The target is a DUF3194 domain-containing protein from Thermofilaceae, possibly one domain of it. The site combines a helix face, a loop leading into a strand, and the C-terminal tail of the sequence shown.

Target sequence: MSRPYFDGVVDLVLQYILKRVEEELPHDPSLQVAVSISMGEDWPYEFSIEVQLDSRVYDRERLEKTVNKIIEEAVKIAEKALREKGLAPLP

Starting antibody Fv: VH: EVQLLESGGGLEQPGGSLRLSCVVSGFTISNYGMNWVRQAPGKGLEWVAIIMGPEGLTYHADSVKGRFTISRDDSKNTLFLQMNNLRAEDTAVYYCTTRFLDDDDILKDFWGQGTLVTVSS VL: DIVMTQSPLSLPVSPGEPASISCRSTQSLLYMRYNYLDWYLQKPGQSPQLLIYLASKRFSGVPDRFSGSGSGTYFTLKISRVEAEDFGVYYCVQRLMPSRTFGQGTKLEIK

Here is the predicted structure of the unmutated complex.
Amino acid sequence: MSRPYFDGVVDLVLQYILKRVEEELPHDPSLQVAVSISMGEDWPYEFSIEVQLDSRVYDRERLEKTVNKIIEEAVKIAEKALREKGLAPLP
Amino acid sequence: EVQLLESGGGLEQPGGSLRLSCVVSGFTISNYGMNWVRQAPGKGLEWVAIIMGPEGLTYHADSVKGRFTISRDDSKNTLFLQMNNLRAEDTAVYYCTTRFLDDDDILKDFWGQGTLVTVSS
Amino acid sequence: DIVMTQSPLSLPVSPGEPASISCRSTQSLLYMRYNYLDWYLQKPGQSPQLLIYLASKRFSGVPDRFSGSGSGTYFTLKISRVEAEDFGVYYCVQRLMPSRTFGQGTKLEIK
């Protein structure tokens, strides 16, 4: 089976993560955000999200809690979008 | 009301052919994965094949690849299993089955009552 | 193919006793948030009926004495107090791959 096309899902998830980071960590011009999203090559196409935050305003514990919360939310969104495209196992 | 009605089973000789049908009412089969599962007398369940999605993507168990072909006729909402080069080991009750989330996100799981295929000399 | 191995293959119990059945897969069944493992019961002369889906979720109408647990490659179905209608053959099945595979079955029978 040739590799399916995932770009709509990746963009949806990325925009969600960026929005939620801004909502959870407002008013921080020092905030640096790095997001990495990848997909596996064969069924079941593993969906992987990495988020790194760096800030001079918010402490490390707050940043880690925010990342964990947002990743959990993003995984739910990705799973739903992938199912709608036939790219994930159905419940 | 959902119904899955299998037919086409019967007695056949080794090397022969049969075509099973599953007429479905109550939902549109092209939207979901439709399966054949078989059970030899006194034995466990064995998945045979699936056809899924609007494009009709198919997968078959290794034990039947090259001999059996799953298909469907969307205009008649009917699932088929073409069984060629039958062997004694293919003797079983054949079920059509599916499961899906309906429009209200409620899980549905449906099985027909089965049709018996007997392959013997 | 993912091989599903059930244990025990035969489980004699008396009504009112607990029962536990295990299922092991040769590959992890976890994809993102869910384990794609179901449990079915087949009573004599009937088609299989779904009990537990996604390892731990109870299908509609299934009594709460049935519970599923496990993750990855090892899964358990438990019946807290076996009732007369619970006797039959229990199957686990993986739904991670389009090519489904069943366990061998566990016959729950009257002791």

HC and LC mark the antibody's heavy and light chains, each numbered sequentially; residues without a chain label belong to the target. All structures and outcomes here are predictions, with no affinity measurements behind them. Each trial mutates the incumbent, the best design so far, and is compared with it.

Q: What do HC p.Leu57Phe and p.Leu101Val do with LC p.Tyr36Arg and p.Leu54Val?

A: Predicted affinity decreases sharply. In the incumbent, LC Tyr36 hydrogen-bonds to the Pro89 backbone, HC Leu101 and LC Leu54 touch Pro91, and HC Leu57 meets Met1. The variant cannot be placed reliably, so disrupted packing around the tail is only an inference.

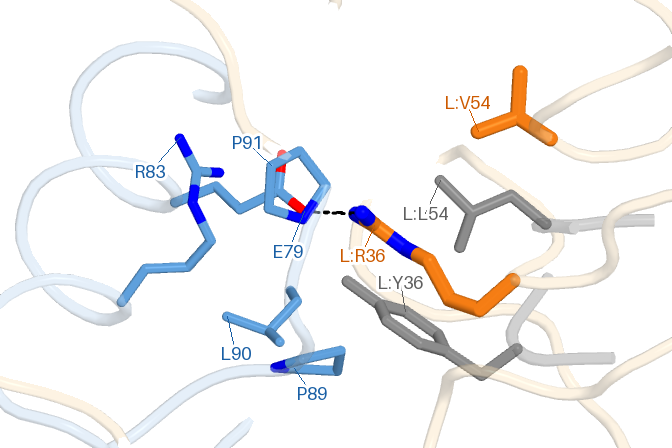
LC p.Tyr36Arg and p.Leu54Val near Pro89 and Pro91, with old side chains gray, new ones orange and target residues blue. Only one of the repeated predictions is pictured each time, with dashes for its possible hydrogen bonds; the text counts only contacts that most of the models share.

Q: How do LC p.Tyr31Ile, p.Met32His, p.Tyr34Gln and p.Leu54Val fare?

A: They are expected to reduce affinity greatly. LC Tyr31 lies against Pro44, Tyr45, Ala88 and Pro89 and bonds to the Tyr45 backbone, which an isoleucine side chain cannot do. Histidine may suit nonpolar Phe47 and Val75 less well than LC Met32 does, though no dependable pose confirms this.

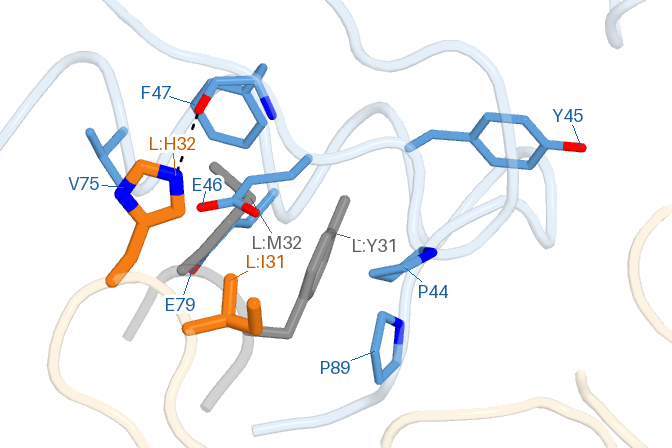
LC p.Tyr31Ile and p.Met32His near Pro44, Tyr45 and Phe47.

Q: What follows from HC p.Leu107Val with LC p.Tyr31Gln, p.Tyr34Ile and p.Arg95Tyr?

A: A large decrease in predicted affinity. The LC Tyr31 ring at the loop and the LC Tyr34 ring against Glu79 both disappear, while the other mutations alter faint tail contacts. The new arrangement is uncertain.

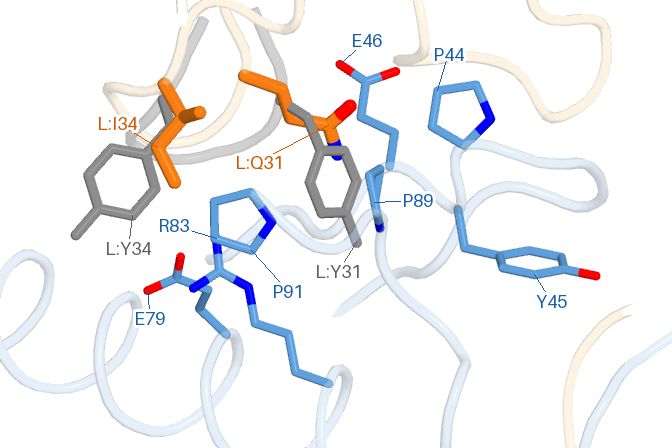
LC p.Tyr31Gln and p.Tyr34Ile near Tyr45 and Glu79.

Q: What about HC p.Tyr59Leu with LC p.Tyr31Leu, p.Tyr34Gly and p.Tyr36Thr?

A: Predicted affinity falls steeply. Smaller residues replace the LC tyrosines touching the loop, helix and tail, plausibly sacrificing both packing and hydrogen bonds. No trustworthy pose emerges.

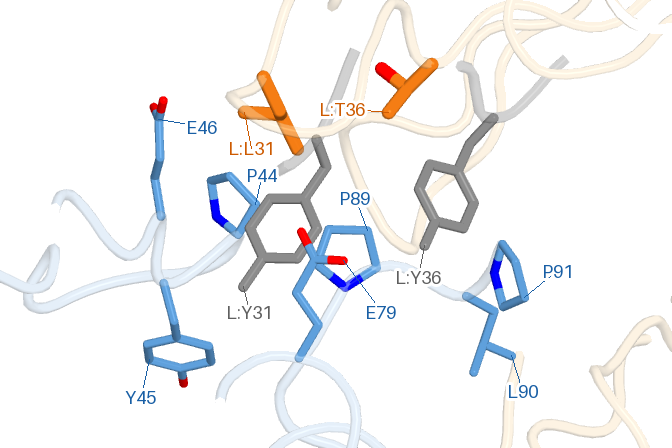
LC p.Tyr31Leu and p.Tyr36Thr near Tyr45 and Pro89.

Q: What does LC p.Pro98Arg do alone?

A: It is expected to enhance affinity and is carried forward. Arginine touches Trp43 as proline did. Elsewhere, LC Met32 reaches Leu82, LC Tyr36 hydrogen-bonds to Arg83, and LC Met97 trades Trp43 for Pro44. Removing a rigid proline may let the binder's loops settle more favorably.

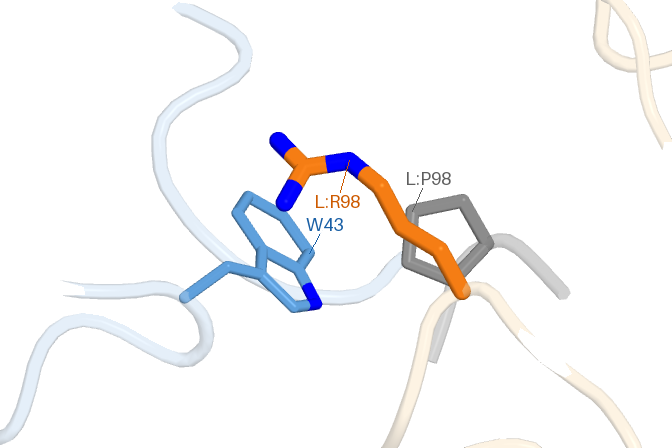
LC p.Pro98Arg beside Trp43.

Q: How does HC p.Leu101Val fare with LC p.Arg33Ile, p.Tyr34Val and p.Leu96Gln?

A: Predicted affinity decreases greatly. Isoleucine cannot keep the LC Arg33 salt bridge to Glu79, and valine offers Glu79 and Arg83 less surface than LC Tyr34. A loosened hold on the helix is plausible, but the variant's placement is unresolved.

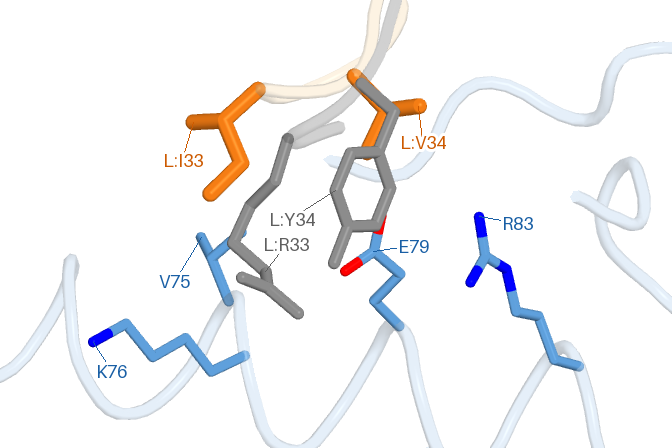
LC p.Arg33Ile and p.Tyr34Val, laid onto the earlier design's pose, near Lys76, Glu79 and Arg83.

Q: What happens with HC p.Arg99Asp and p.Leu107Ile plus LC p.Met32Ile and p.Tyr34Arg?

A: The set is expected to reduce affinity. HC Asp99 loses arginine's hydrogen bond to Pro91, and LC Ile32 misses Ala78 and Leu82. LC Arg34 gains a salt bridge to Glu79 but sits near positive Arg83, which may offset it. LC Tyr36 also loses its bond to Pro89.

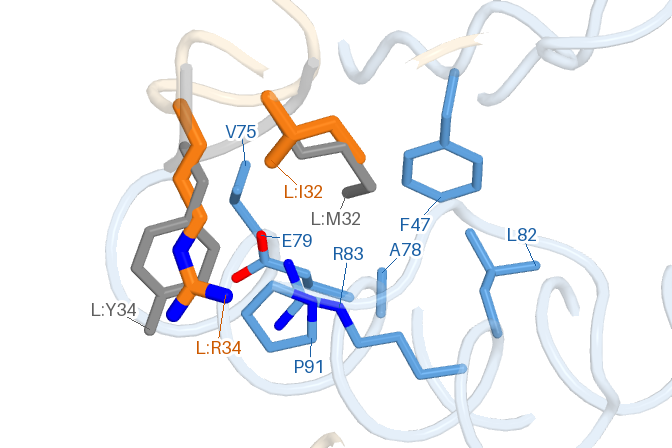
LC p.Met32Ile and p.Tyr34Arg near Phe47, Glu79 and Arg83.

Q: What results from HC p.Arg99Ser with LC p.Tyr31Val, p.Tyr36Phe and p.Leu54Tyr?

A: Predicted affinity drops far below the incumbent's. Phenylalanine lacks the hydroxyl that lets LC Tyr36 bond to Arg83 and Pro89, and valine removes the LC Tyr31 ring. Without a reliable pose, these remain possible causes.

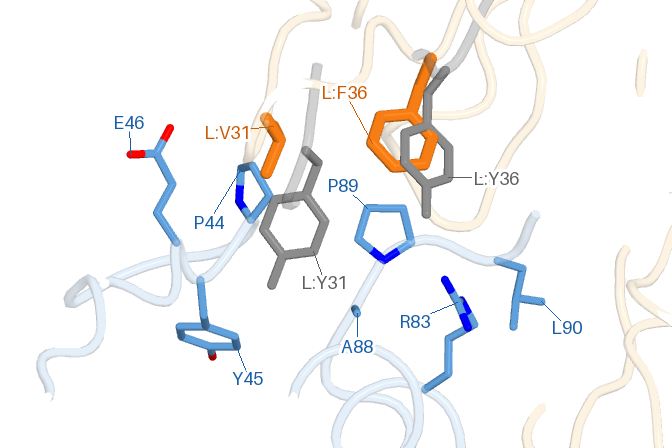
LC p.Tyr31Val and p.Tyr36Phe near Tyr45, Arg83 and Pro89.

Q: How do LC p.Tyr31Phe, p.Tyr34Leu, p.Tyr36His and p.Leu54Tyr compare?

A: Predicted affinity decreases. LC Phe31 keeps most of tyrosine's packing but loses the Tyr45 hydrogen bond. LC Leu34 leaves the helix, LC His36 only grazes the tail, and LC Tyr54 still meets Pro91. Aromatic rings alone appear insufficient.

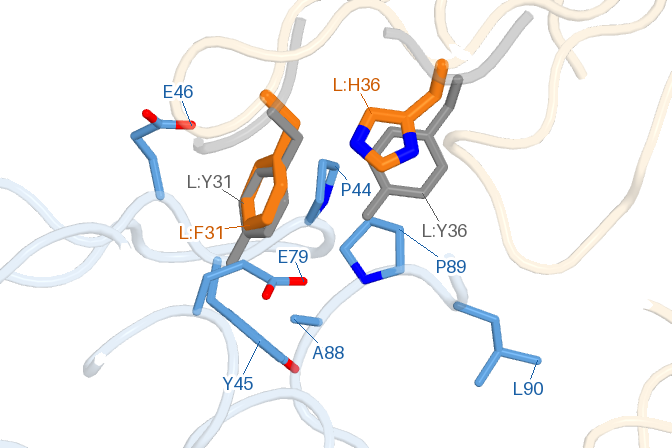
LC p.Tyr31Phe and p.Tyr36His near Pro44, Tyr45 and Pro89.

Q: What do HC p.Tyr32Leu and p.Met52Leu do with LC p.Phe59Ala and p.Arg95Ser?

A: Predicted affinity increases, and all four join the incumbent. The first three positions lack stable target contact before and after, while LC Ser95 gives up arginine's hydrogen bonds to the Leu90 and Pro91 backbone. HC Arg99 and LC Tyr53 gain packing against Pro91, but the contacts do not clearly explain the result.

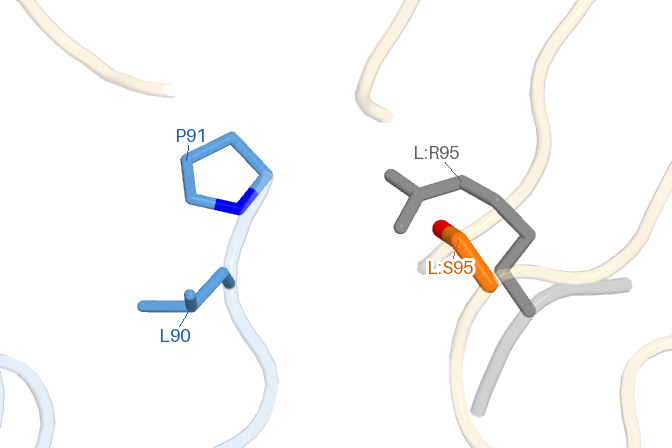
LC p.Arg95Ser beside Leu90 and Pro91.

Q: What about LC p.Tyr34His, p.Tyr36Lys, p.Met97Val and p.Arg98Trp?

A: These are expected to reduce affinity. LC Trp98 spreads from Trp43 onto the tail, and the pose shifts. LC Tyr31 loses Tyr45, LC His34 leaves Glu79, and LC Lys36 bonds to Leu90 instead of Arg83 and Pro89. Even a new salt bridge from HC Asp105 to Lys76 apparently cannot compensate.

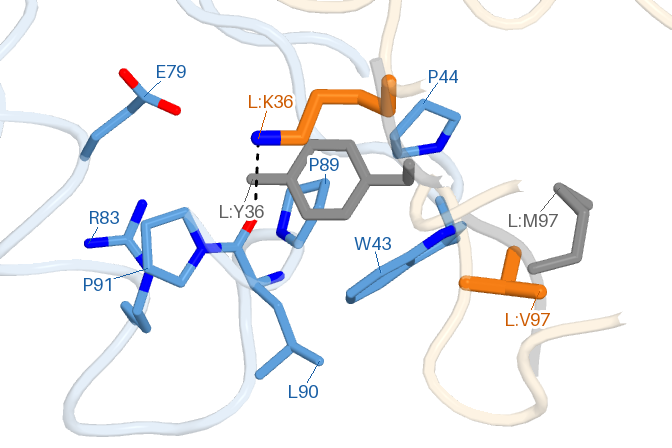
LC p.Tyr36Lys and p.Met97Val near Trp43, Arg83 and Leu90.

Q: What follows from HC p.Arg99Met, p.Ile106Thr and p.Lys108Phe with LC p.Asp38Asn?

A: The combination is expected to enhance affinity and becomes the incumbent. HC Met99 stays against Pro91 without arginine's hydrogen bond, LC Asn38 brushes Pro91, and the other two make no lasting contact. LC Tyr36 loses its Pro89 bond but joins LC Ser95 against Pro91, and LC Ser95 bonds to the Leu90 backbone. The tail may fit these less charged surroundings better, though no single mutation can be credited.

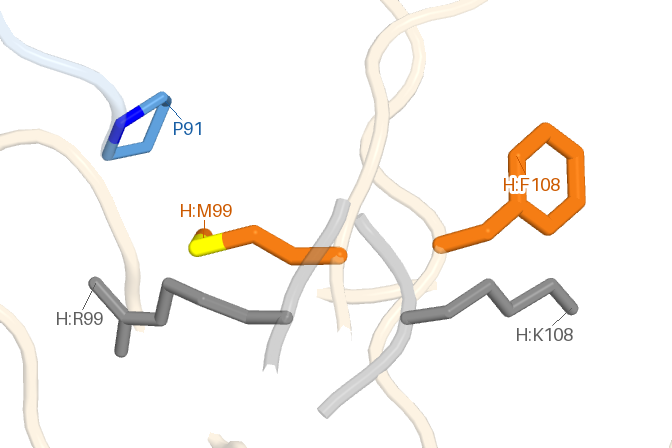
HC p.Arg99Met and p.Lys108Phe with Pro91.

Q: How does HC p.Gly33Lys fare with LC p.Met32Phe, p.Tyr34Val and p.Leu96Phe?

A: Predicted affinity decreases sharply. HC Lys33 gains a bond to Pro91, LC Phe32 adds Ala78 and Leu82, and LC Phe96 keeps leucine's contacts. However, LC Val34 scarcely reaches Glu79, LC Arg33 loses Val75, and LC Tyr36 loses Pro91. These changes do not readily explain so large a drop.

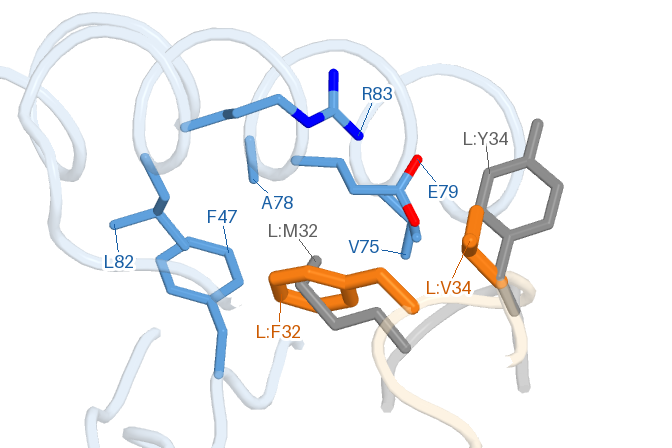
LC p.Met32Phe and p.Tyr34Val near Phe47, Glu79 and Leu82.

Q: What happens with HC p.Gly33Ala, p.Pro54Asn and p.Leu107Ile plus LC p.Asn38Tyr?

A: Lower affinity is predicted. LC Tyr38 now rests against Pro91, while HC Ile107 hardly reaches it and LC Leu54 and LC Ser95 lose their packing there. The bulky ring may displace its neighbors.

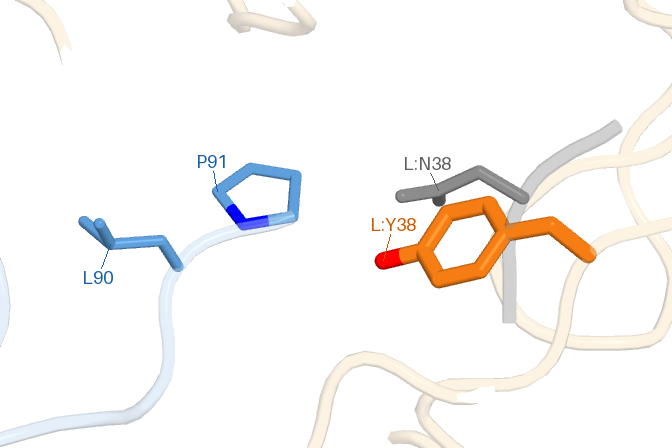
LC p.Asn38Tyr beside Leu90 and Pro91.

Q: What does HC p.Met99Arg do with LC p.Asn38Asp, p.Ser95Arg and p.Arg100Gln?

A: Together they are expected to reduce affinity. HC Arg99 regains its Pro91 backbone bond, but LC Gln100 loses the one LC Arg100 made, and LC Arg95 lacks serine's bond to Leu90. The three reversions cannot be judged separately from LC p.Arg100Gln.

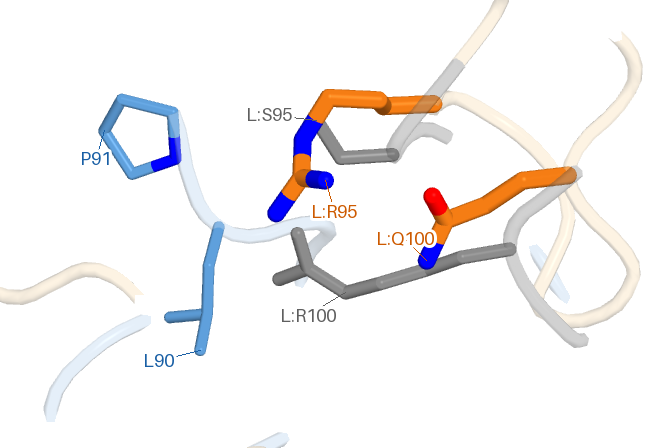
LC p.Ser95Arg and p.Arg100Gln beside Leu90 and Pro91.

Q: What results from HC p.Leu52Trp with LC p.Tyr31Ile, p.Tyr36His and p.Leu96Val?

A: Predicted affinity decreases greatly. HC Trp52 spans Trp43 and the tail, but LC Ile31 loses Tyr45, LC His36 lacks tyrosine's bonds to Glu79 and Arg83, and the LC Arg33 salt bridge breaks. The added packing seems a poor substitute.

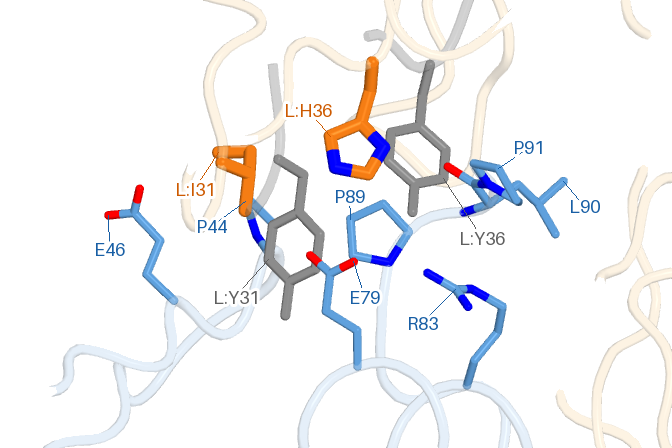
LC p.Tyr31Ile and p.Tyr36His near Pro44, Glu79 and Pro89.

Q: What does LC p.Asn35Ser do alone?

A: Predicted affinity is essentially unchanged, and the incumbent stays. Neither side chain engages the target consistently, which probably explains the tolerance.

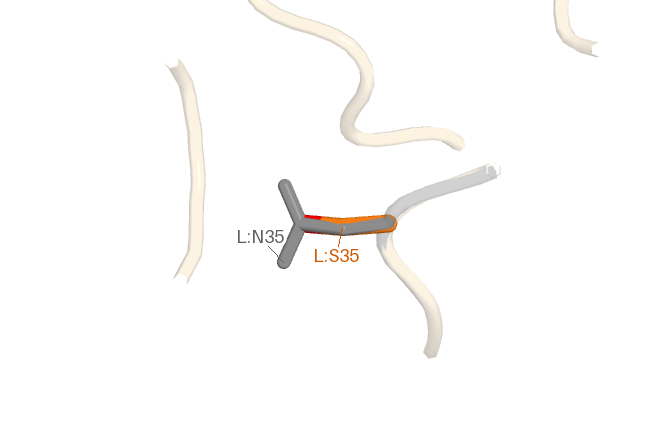
LC p.Asn35Ser, with no target residue close enough to draw.

The best design overall carries HC p.Tyr32Leu, p.Met52Leu, p.Arg99Met, p.Ile106Thr and p.Lys108Phe, with LC p.Asp38Asn, p.Phe59Ala, p.Arg95Ser and p.Pro98Arg. Its predicted affinity is far above the starting design's, and its interface is modelled with moderate confidence.

Final sequence: VH: EVQLLESGGGLEQPGGSLRLSCVVSGFTISNLGMNWVRQAPGKGLEWVAIILGPEGLTYHADSVKGRFTISRDDSKNTLFLQMNNLRAEDTAVYYCTTMFLDDDDTLFDFWGQGTLVTVSS VL: DIVMTQSPLSLPVSPGEPASISCRSTQSLLYMRYNYLNWYLQKPGQSPQLLIYLASKRASGVPDRFSGSGSGTYFTLKISRVEAEDFGVYYCVQSLMRSRTFGQGTKLEIK

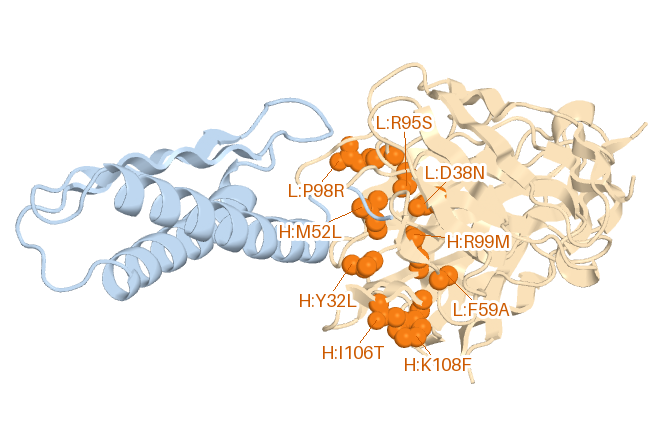
The final complex, with the target pale blue, the binder pale orange and side chains differing from the start as orange spheres.

The predictions favor an interface carried by the first LC binding loop: LC Tyr31 for packing and a bond to the Tyr45 backbone, flexible, nonpolar LC Met32 against Phe47 and Val75, positive LC Arg33 and aromatic LC Tyr34 at Glu79, and LC Tyr36 linking helix and tail through its hydroxyl and ring. Beside Trp43, they prefer LC Arg98 to proline, the only gain isolated to one mutation.

Around Pro91, they favor nonpolar HC Met99, HC Leu101, HC Leu107 and LC Leu54, with small LC Ser95 and long LC Arg100 bonding to the tail's backbone. They disfavor designs that replace LC Tyr31, Tyr34 or Tyr36, remove the Glu79 salt bridge, or put a bulky ring at LC position 38, although each of these warnings rests on mutations made in combination.